Mutations in an antibody Fv designed against a Microvirga DUF2218 protein

The target was a DUF2218 domain-containing protein from Microvirga: MAALRSEASVGTLVPDRYLAQLCQHLSREVTATYSGREGRAEFGFGQCKLQTGRRALMLVVEAEDENSLARVQHIVSSYLKRSMWREKPTINWIRKSD

The starting Fv, numbered sequentially along each chain, was: VH: EVQLLESGGGLVQPGGSLRLSCAASGFTISSYEMSWVRQAPGKGLEWVSSISARLGLTYYADSVKGRFTISRDNSKNTLYLQMNSLRAEDTAVYYCARANPPRYQLTFPMDVWGQGTTVTVSS VL: QAVLTQPASLSASPGASASLTCTLRSGVSLRHRSVYWYQQKPGSPPQYLLRYYSDSNKQQGSGVPSRFSGSKDASANAGILLISGLQSEDEADYYCMIGHTLGSVFGGGTKLTVL

Predicted starting complex, target first:
Amino acid sequence: MAALRSEASVGTLVPDRYLAQLCQHLSREVTATYSGREGRAEFGFGQCKLQTGRRALMLVVEAEDENSLARVQHIVSSYLKRSMWREKPTINWIRKSD
Amino acid sequence: EVQLLESGGGLVQPGGSLRLSCAASGFTISSYEMSWVRQAPGKGLEWVSSISARLGLTYYADSVKGRFTISRDNSKNTLYLQMNSLRAEDTAVYYCARANPPRYQLTFPMDVWGQGTTVTVSS
Amino acid sequence: QAVLTQPASLSASPGASASLTCTLRSGVSLRHRSVYWYQQKPGSPPQYLLRYYSDSNKQQGSGVPSRFSGSKDASANAGILLISGLQSEDEADYYCMIGHTLGSVFGGGTKLTVL
């Protein structure tokens, strides 16, 4: 479906909490759901899939267009930085090739 | 039936401020990305700022960052552009535009435009 | 260095075709990007014409005649607006646009004259 993909892994001791917070906040405006260790948000112009690891929140963003991919990355990064303000995370997106 | 109507333009001195308004009718403003696009006399189009649908995230051209603020009032169905520290090069017709994104796309076509409001920055 | 470059003017005869180019700056790839086209007549706001991403992913604006079409020239890193069967009413300024750096960027515009 989407042609472009980027991934990030964000270190945290409470990945389940931040996954839930992000999905709950976004669900007020877009289709966003979570269950257990997984979550998903649909922005129309792209999507983000979330998964928790032991000490990380793992993120996959997808879109068909370069600027749309950049916007999904920016939205997710902005919300996580706000939620994780005490941890001051650096979120490094790695573009994945087909 | 879908319409955008800009207002608030005028003559202002350099360093001054203006607030532009864009009243929307026929659709709910928060459901769409809304943009300001300007055109200096005899020149081309320049994107100025956008506010995203629903989430309300804001984006600015480098030429206006820190001086202009885009916002909306959903109860009045109105988009705003607060312009501070105005410069001569900000002289232009300012258009309000609605973007209607296709699903899983992209930078959005600006499918509805207002008539524009003129801002002149001159001593 | 401009992100998008369009020739300043172009002339063509009624009934002929005009091919308007929109060239992306080196380092800004046309691949995986939509090119949007707008028409503007004197004294009026711009009007959306069409979007082209690929032959299977494109959009004609509402009420825009099928004689307007988009394409890409990969070797030139350029979007193309083709107007066939030119009519006098097609005389206008034409702008391309892409998404870039979280926002939008317009080309400088091409003035099309129909003689």
């Amino acid at each position: 479906m989407a042609a472009l993909r980027s991934e990030a892994s964000v270190g945290t001791l409470v990945p389940d909490r931040y996954l839930a917070q992000l999905c709950q906040h976004l669900s007020r405006e877009v289709t966003a759901t979570y269950s257990g260790r997984e979550g998903r948000a649909e922005f129309g112009f792209g999507q983000c899939k979330l998964q928790t690891g032991r000490r990380a929140l793992m993120l996959v963003v997808e879109a068909e267009d370069e600027n749309s991919l950049a916007r999904v990355q920016h939205i997710v990064s902005s919300y996580l930085k706000r939620s994780m303000w005490r941890e001051k995370p650096t979120i490094n997106w790695i573009r994945k090739s087909d | 039936e879908v319409q955008l109507l800009e207002s608030g333009g005028g003559l202002v001195q350099p360093g001054g401020s203006l607030r532009l308004s864009c009243a929307a009718s026929g659709f709910t403003i928060s459901s769409y990305e809304m943009s300001w696009v300007r055109q200096a006399p005899g020149k081309g189009l320049e994107w100025v700022s956008s506010i995203s649908a629903r989430l309300g995230l804001t984006y600015y051209a480098d030429s206006v960052k820190g001086r202009f603020t885009i916002s909306r009032d959903n109860s009045k169905n109105t988009l705003y552009l607060q312009m501070n520290s105005l410069r001569a090069e900000d002289t232009a017709v300012y258009y309000c535009a609605r973007a209607n994104p296709p699903r899983y796309q992209l930078t959005f076509p600006m499918d509805v435009w207002g008539q524009g409001t003129t801002v002149t920055v001159s001593s | 260095q401009a992100v998008l470059t369009q020739p300043a003017s172009l002339s063509a005869s009624p009934g002929a075709s005009a091919s308007l180019t929109c060239t992306l700056r080196s380092g800004v790839s046309l691949r995986h990007r939509s090119v949007y086209w707008y028409q503007q007549k004197p004294g009026s706001p711009p009007q959306y014409l069409l979007r082209y991403y690929s032959d299977s992913n494109k959009q004609q604006g509402s009420g825009v005649p099928s004689r307007f079409s988009g394409s890409k020239d990969a070797s030139a890193n350029a979007g193309i607006l083709l107007i066939s069967g030119l009519q006098s009413e097609d005389e206008a300024d034409y702008y391309c646009m892409i998404g870039h750096t979280l926002g939008s960027v317009f080309g400088g515009g091409t003035k099309l004259t129909v003689l």

All structures and binding effects described here were predicted by computation, and none was measured.

In round 1, light-chain Leu102Phe ranked far below the starting design. In CDR-L3, the leucine had rested against Ala70, Arg71 and His74 on a target helix, while its backbone hydrogen-bonded to target Asn67 and Arg71. The variant could not be placed reliably on the target, so its contacts were unknown. A rigid aromatic ring probably fitted this site poorly, despite being hydrophobic like leucine. The starting design remained the current lead.

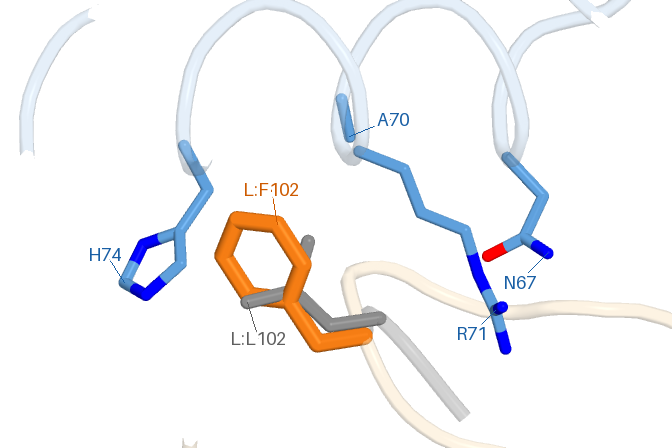
Light-chain Leu102Phe, with the old side chain in gray, the new one in orange, and target Asn67, Ala70, Arg71 and His74 in blue. Throughout, dashed lines are the polar contacts of just the one model drawn; the discussion ignores those that don't recur across predictions.

Round 2 tried heavy-chain Leu55Asn, and the modelled interaction became much weaker. This CDR-H2 leucine had nestled against target Leu26, Glu29 and Ile75, and no dependable pose emerged without it. Burying a polar amide in that largely hydrophobic patch would likely cost hydrogen bonds to water with little in return.

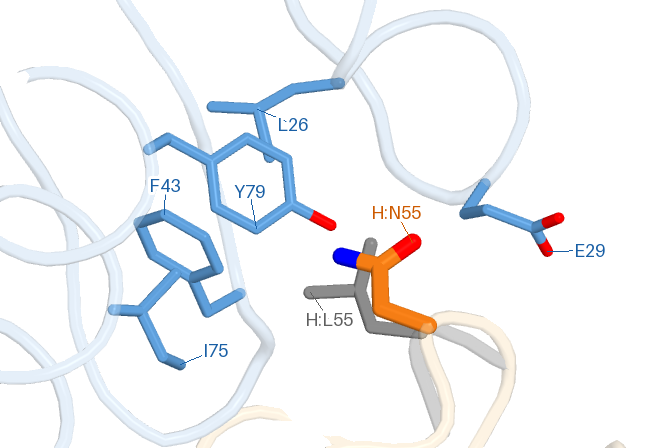
Heavy-chain Leu55Asn, laid onto the earlier design's pose, with target Leu26, Glu29, Phe43, Ile75 and Tyr79.

Heavy-chain Gln105Gly, in round 3, ranked higher and became the current lead. The CDR-H3 glutamine had only grazed target Phe45 and Glu64. Glycine formed backbone-to-backbone hydrogen bonds with target Gly44, Glu64 and Asp65, and its backbone also bonded to target Ser68. Nearby, heavy-chain Thr107 gained a hydrogen bond to target Asp65. Having no side chain and unusual backbone freedom, glycine probably let the loop settle closer to the target.

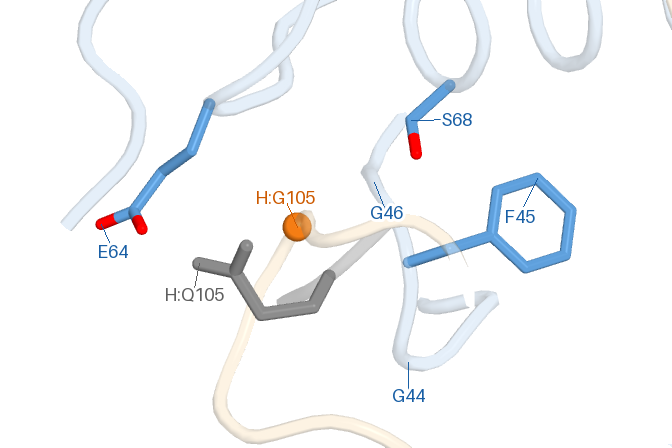
Heavy-chain Gln105Gly beside target Gly44, Phe45, Gly46, Glu64 and Ser68.

Round 4 introduced heavy-chain Leu106Ile, which left the ranking about the same and was not kept. This CDR-H3 leucine had lightly touched target Phe45, Glu64, Asp65 and Ser68, whereas isoleucine brushed only Glu64. With such marginal contacts, exchanging similar hydrophobic side chains apparently mattered little.

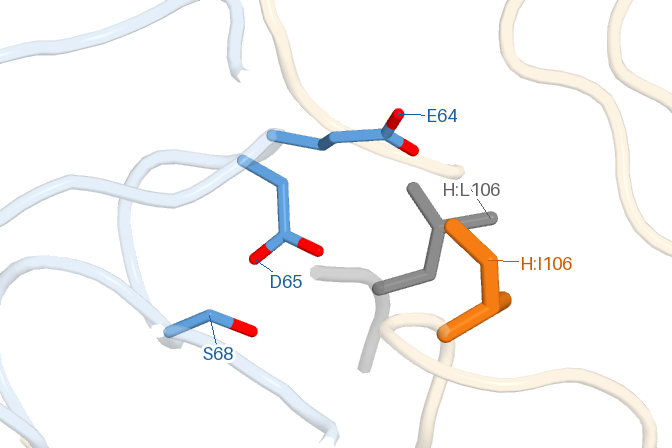
Heavy-chain Leu106Ile near target Glu64, Asp65 and Ser68.

Round 5 combined light-chain Arg33Asn and Leu102Gln, and the variant was predicted to bind far more weakly than the current lead. Arg33, in CDR-L1, had leaned on target Glu66, and Leu102 had covered target Ala70, Arg71 and His74. The new complex was too uncertain to interpret. A polar glutamine may have been a poor substitute for leucine, but its effect could not be separated from the loss of the arginine.

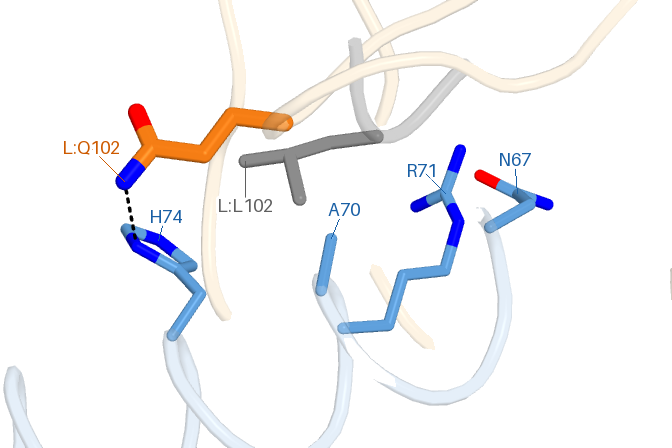
Light-chain Leu102Gln with target Asn67, Ala70, Arg71 and His74.

In round 6, heavy-chain Arg54Asn ranked far lower. Both the old and new CDR-H2 residues lay against target Glu29, although the hydrogen bond from heavy-chain Thr107 to target Asp65 disappeared. The contacts did not fully explain so large a drop. Arginine's positive charge may have complemented the glutamate even without a modelled salt bridge.

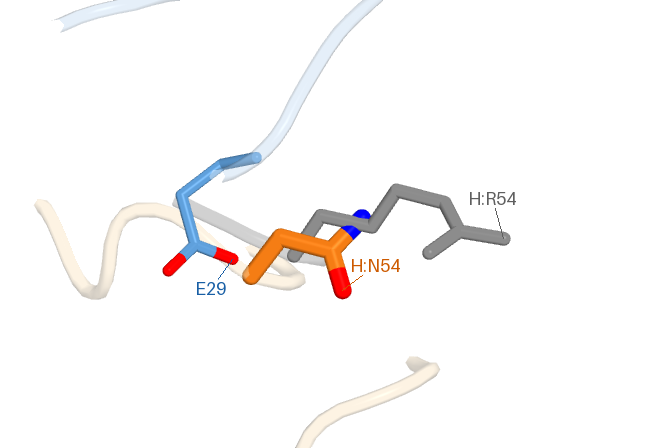
Heavy-chain Arg54Asn next to target Glu29.

Round 7 paired heavy-chain Gly105Asp with light-chain Asn57Ser and weakened the modelled interaction. Aspartate kept none of the glycine's backbone hydrogen bonds, and the CDR-L2 serine lost the asparagine's faint contact with target Glu64. Heavy-chain Thr107 also let go of target Asp65. A new bond from the heavy-chain Leu106 backbone to target Ser68, and packing of light-chain His32 against target Glu66, did not compensate. Aspartate was plausibly unwelcome near acidic target residues, though neither mutation was tested alone.

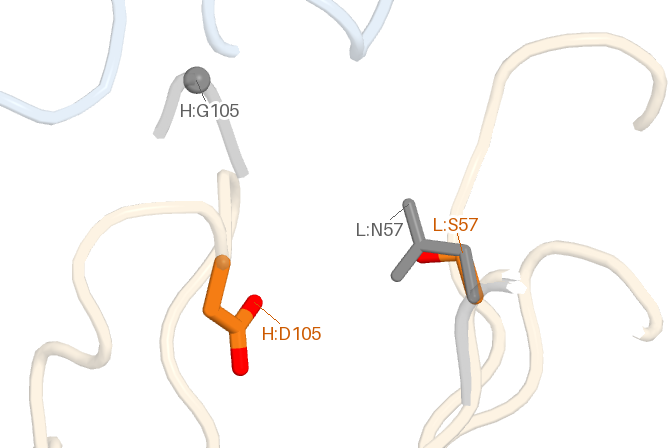
Heavy-chain Gly105Asp and light-chain Asn57Ser, with the old binder laid onto the new pose and no target residue near enough to draw.

With light-chain Leu102Ser in round 8, predicted binding became much weaker. No trustworthy pose was obtained, but serine was probably too small and polar to replace the leucine's packing against target Ala70, Arg71 and His74. Together with the phenylalanine and glutamine variants, this suggested that the site needed both hydrophobic character and a particular shape.

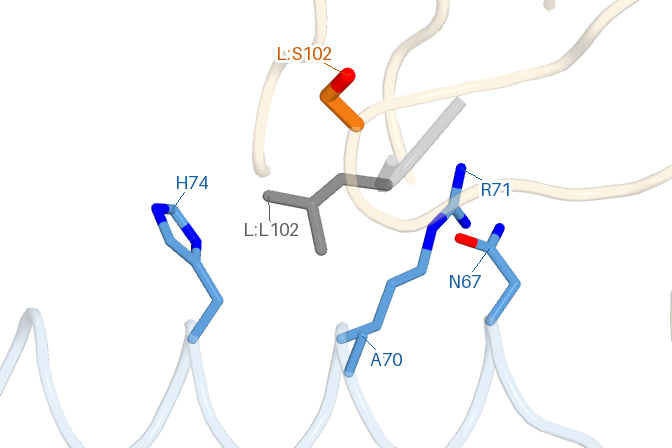
Light-chain Leu102Ser, laid onto the earlier design's pose, with target Asn67, Ala70, Arg71 and His74.

Round 9 brought heavy-chain Leu57Phe and Tyr104Arg, which together ranked higher and were carried forward. In CDR-H2, leucine had reached only target Ile75, while phenylalanine spread across His74, Ile75, Ser78 and Tyr79 on the same helix. In CDR-H3, arginine skimmed target Gly44 and Glu64 just as tyrosine had. The ring's broader coverage of adjacent helical turns was the likelier explanation, although this round did not isolate it.

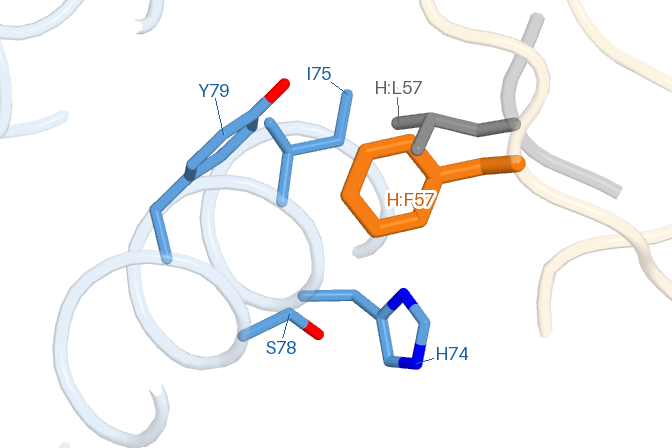
Heavy-chain Leu57Phe alongside target His74, Ile75, Ser78 and Tyr79.

In round 10, heavy-chain Tyr59Met with light-chain Gly99Tyr ranked far below the current lead. The CDR-H2 tyrosine had lain against target Arg71, but methionine found no lasting contact. In CDR-L3, the new tyrosine pressed on target Asn67, which glycine had scarcely reached. Heavy-chain Leu106 and light-chain His32 gained packing, yet heavy-chain Leu55 and Phe57 lost target Val30 and Tyr79, respectively, and light-chain Leu102 lost its backbone bond to target Asn67. Either mutation could have shifted how the Fv sat.

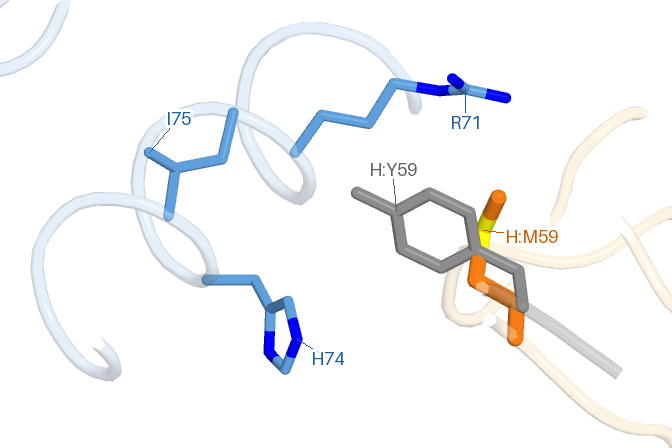
Heavy-chain Tyr59Met with target Arg71, His74 and Ile75.

Round 11 tested heavy-chain Arg104Lys with light-chain Gly99Arg, and the modelled interaction grew far weaker. The old arginine had only brushed target Gly44 and Glu64, and the glycine target Asn67. The variant had no reliable placement. Since lysine preserved the positive charge, crowding by the new light-chain arginine seemed the more likely cause, but this remained an inference.

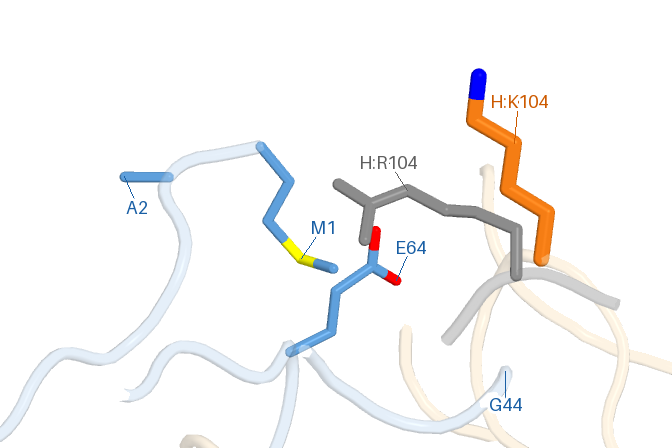
Heavy-chain Arg104Lys near target Met1, Ala2, Gly44 and Glu64.

Light-chain His100Tyr and Thr101Asn, in round 12, gave a design that was predicted to bind more tightly and became the current lead. Both CDR-L3 positions went from glancing contact with target Asn67 to hydrogen-bonding with it through their backbones. Light-chain His32 also gained packing against target Glu66. Because the new bonds used the binder's main chain, one or both side chains may have acted indirectly by adjusting the loop's shape.

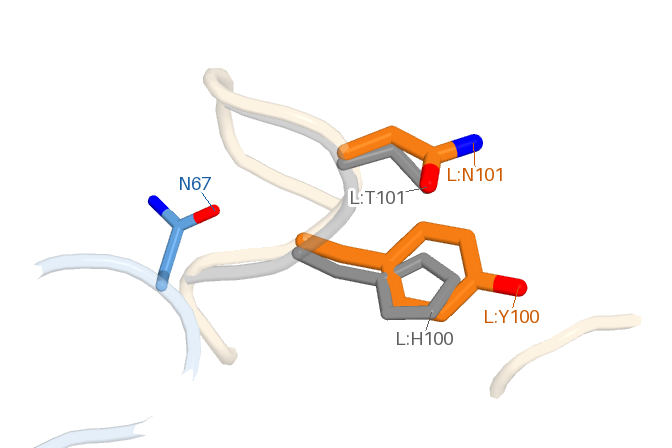
Light-chain His100Tyr and Thr101Asn beside target Asn67.

Round 13 combined light-chain His32Met and Gly99Gln, and the ranking fell sharply. In CDR-L1, methionine kept the histidine's contact with target Leu4 and its backbone bond to target Glu66, but no longer packed against that glutamate. Glutamine gained both packing and a hydrogen bond at target Asn67. Meanwhile, heavy-chain Leu55 lost target Val30 and Phe43, and heavy-chain Tyr59 moved from target Arg71 to His74. The local gain seemed to come with a poorer fit elsewhere, and either mutation could have been responsible.

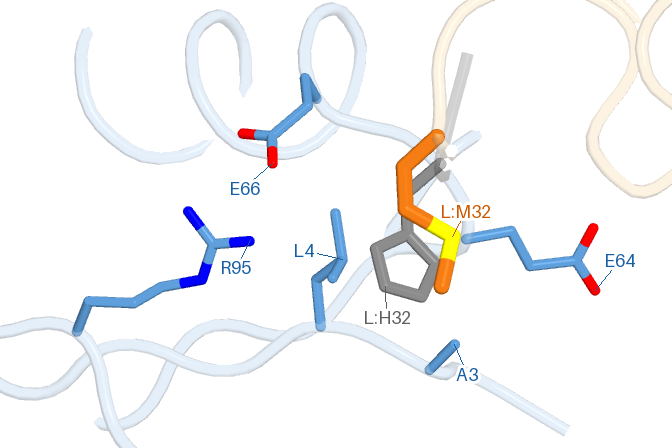
Light-chain His32Met among target Ala3, Leu4, Glu64, Glu66 and Arg95.

In round 14, heavy-chain Leu106Phe plus light-chain Gly103His was predicted to bind more weakly. Phenylalanine made fuller contact with target Glu64 than leucine had, but the CDR-L3 histidine lost the glycine's backbone bond to target Asn67 and found no steady partner. At target Asp65, light-chain Tyr53 gained packing while light-chain Ser34 lost its bond. Heavy-chain Leu55 and Tyr59 also parted from target Val30 and Arg71, respectively. Added bulk at either site may have displaced neighboring loops.

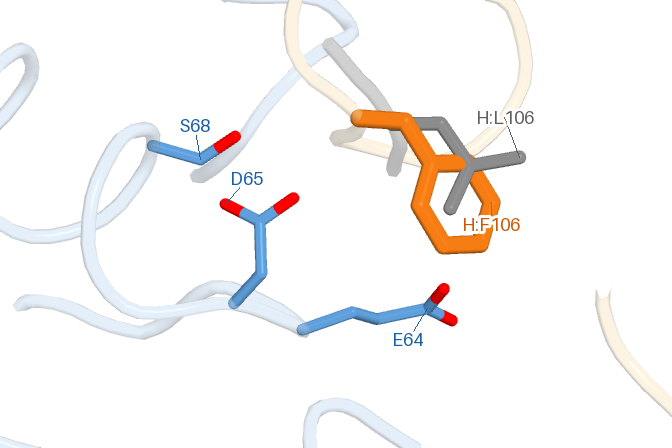
Heavy-chain Leu106Phe with target Glu64, Asp65 and Ser68.

Heavy-chain Tyr59Leu, alone in round 15, ranked lower. Leucine hardly reached target Arg71, where the tyrosine had been seated. Heavy-chain Phe57 also lost target Ser78 and Tyr79, and light-chain Ser34 lost its bond to target Asp65. As the methionine variant had hinted, a flat ring probably suited the arginine better than an aliphatic chain, and may have helped position Phe57.

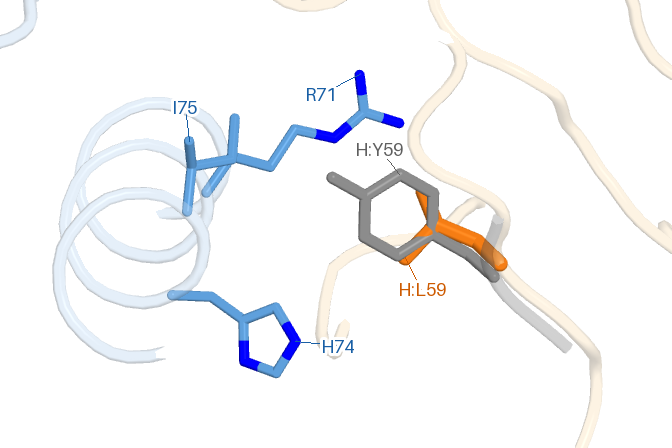
Heavy-chain Tyr59Leu beside target Arg71, His74 and Ile75.

Round 16 made the reversion heavy-chain Phe57Leu, and the modelled interaction got weaker. Contact with target His74, Ser78 and Tyr79 vanished, leaving only Ile75, and heavy-chain Leu55 lost its own contact with that isoleucine. Because heavy-chain Arg104 stayed in place, this comparison isolated a benefit of phenylalanine and supported the interpretation of round 9.

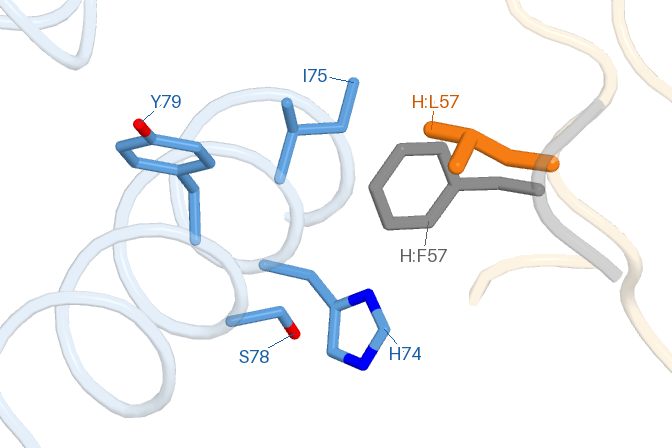
Heavy-chain Phe57Leu with target His74, Ile75, Ser78 and Tyr79.

In round 17, heavy-chain Thr107Ser with light-chain Gly103Asp ranked far below the current lead. The CDR-H3 threonine had by then only skimmed target Asp65 and Ser68, and serine formed a hydrogen bond to target Asn67. Aspartate, however, lost the glycine's backbone bond to Asn67, and light-chain Asn101 lost its bond there too. Light-chain Ser34 no longer bonded to target Asp65, and light-chain Tyr53 lost its packing against target Glu64. As in round 14, replacing the glycine may have distorted CDR-L3, though the partner mutation left the cause open.

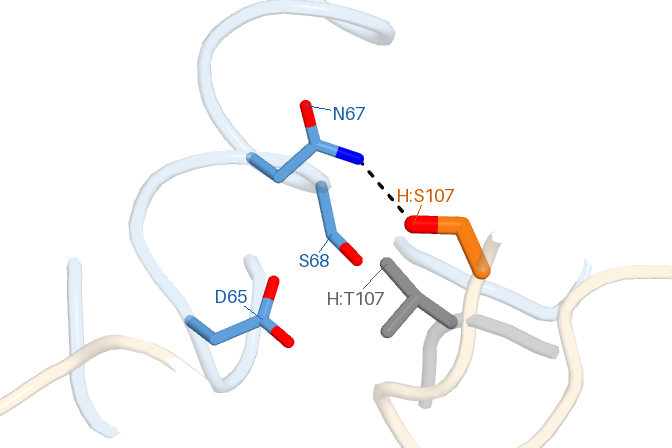
Heavy-chain Thr107Ser near target Asp65, Asn67 and Ser68.

The best design overall came from round 12 and carried heavy-chain Leu57Phe, Tyr104Arg and Gln105Gly with light-chain His100Tyr and Thr101Asn. It ranked far above the start, and its interface was predicted with confidence.

Its sequence was: VH: EVQLLESGGGLVQPGGSLRLSCAASGFTISSYEMSWVRQAPGKGLEWVSSISARLGFTYYADSVKGRFTISRDNSKNTLYLQMNSLRAEDTAVYYCARANPPRRGLTFPMDVWGQGTTVTVSS VL: QAVLTQPASLSASPGASASLTCTLRSGVSLRHRSVYWYQQKPGSPPQYLLRYYSDSNKQQGSGVPSRFSGSKDASANAGILLISGLQSEDEADYYCMIGYNLGSVFGGGTKLTVL

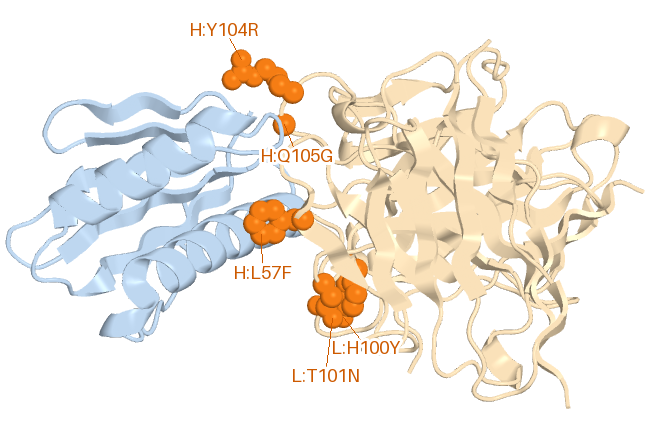
The whole final complex, with the target in pale blue, the binder in pale orange and the side chains that differ from the start as orange spheres.

Taken together, the predictions favored well-fitted hydrophobic and aromatic side chains against the target's helices. In the heavy chain, these were Leu55 against target Leu26, Glu29, Val30, Phe43 and Ile75, Phe57 across target His74, Ile75, Ser78 and Tyr79, and Tyr59 on target Arg71. That arginine also met light-chain Leu102 and formed a salt bridge with heavy-chain Glu33, which was never varied. Heavy-chain Arg54 was strongly preferred to asparagine beside target Glu29.

Around target Gly44 and the stretch from Glu64 to Asn67, the predictions favored loops that could bring their backbones close. Heavy-chain Gly105 bonded to target Gly44, and light-chain Tyr100, Asn101, Leu102 and Gly103 all bonded to target Asn67. Light-chain His32, Arg33, Ser34 and Tyr53 covered the adjoining acidic residues.

The predictions argued against a polar residue at heavy-chain 55, a polar or bulky aromatic one at light-chain 102, and removal of the rings at heavy-chain 57 and 59. They also favored keeping glycine at heavy-chain 105 and light-chain 99 and 103, although the light-chain glycines were only ever changed alongside another residue. Variants that gained a local contact while loosening established ones across the interface ranked lower.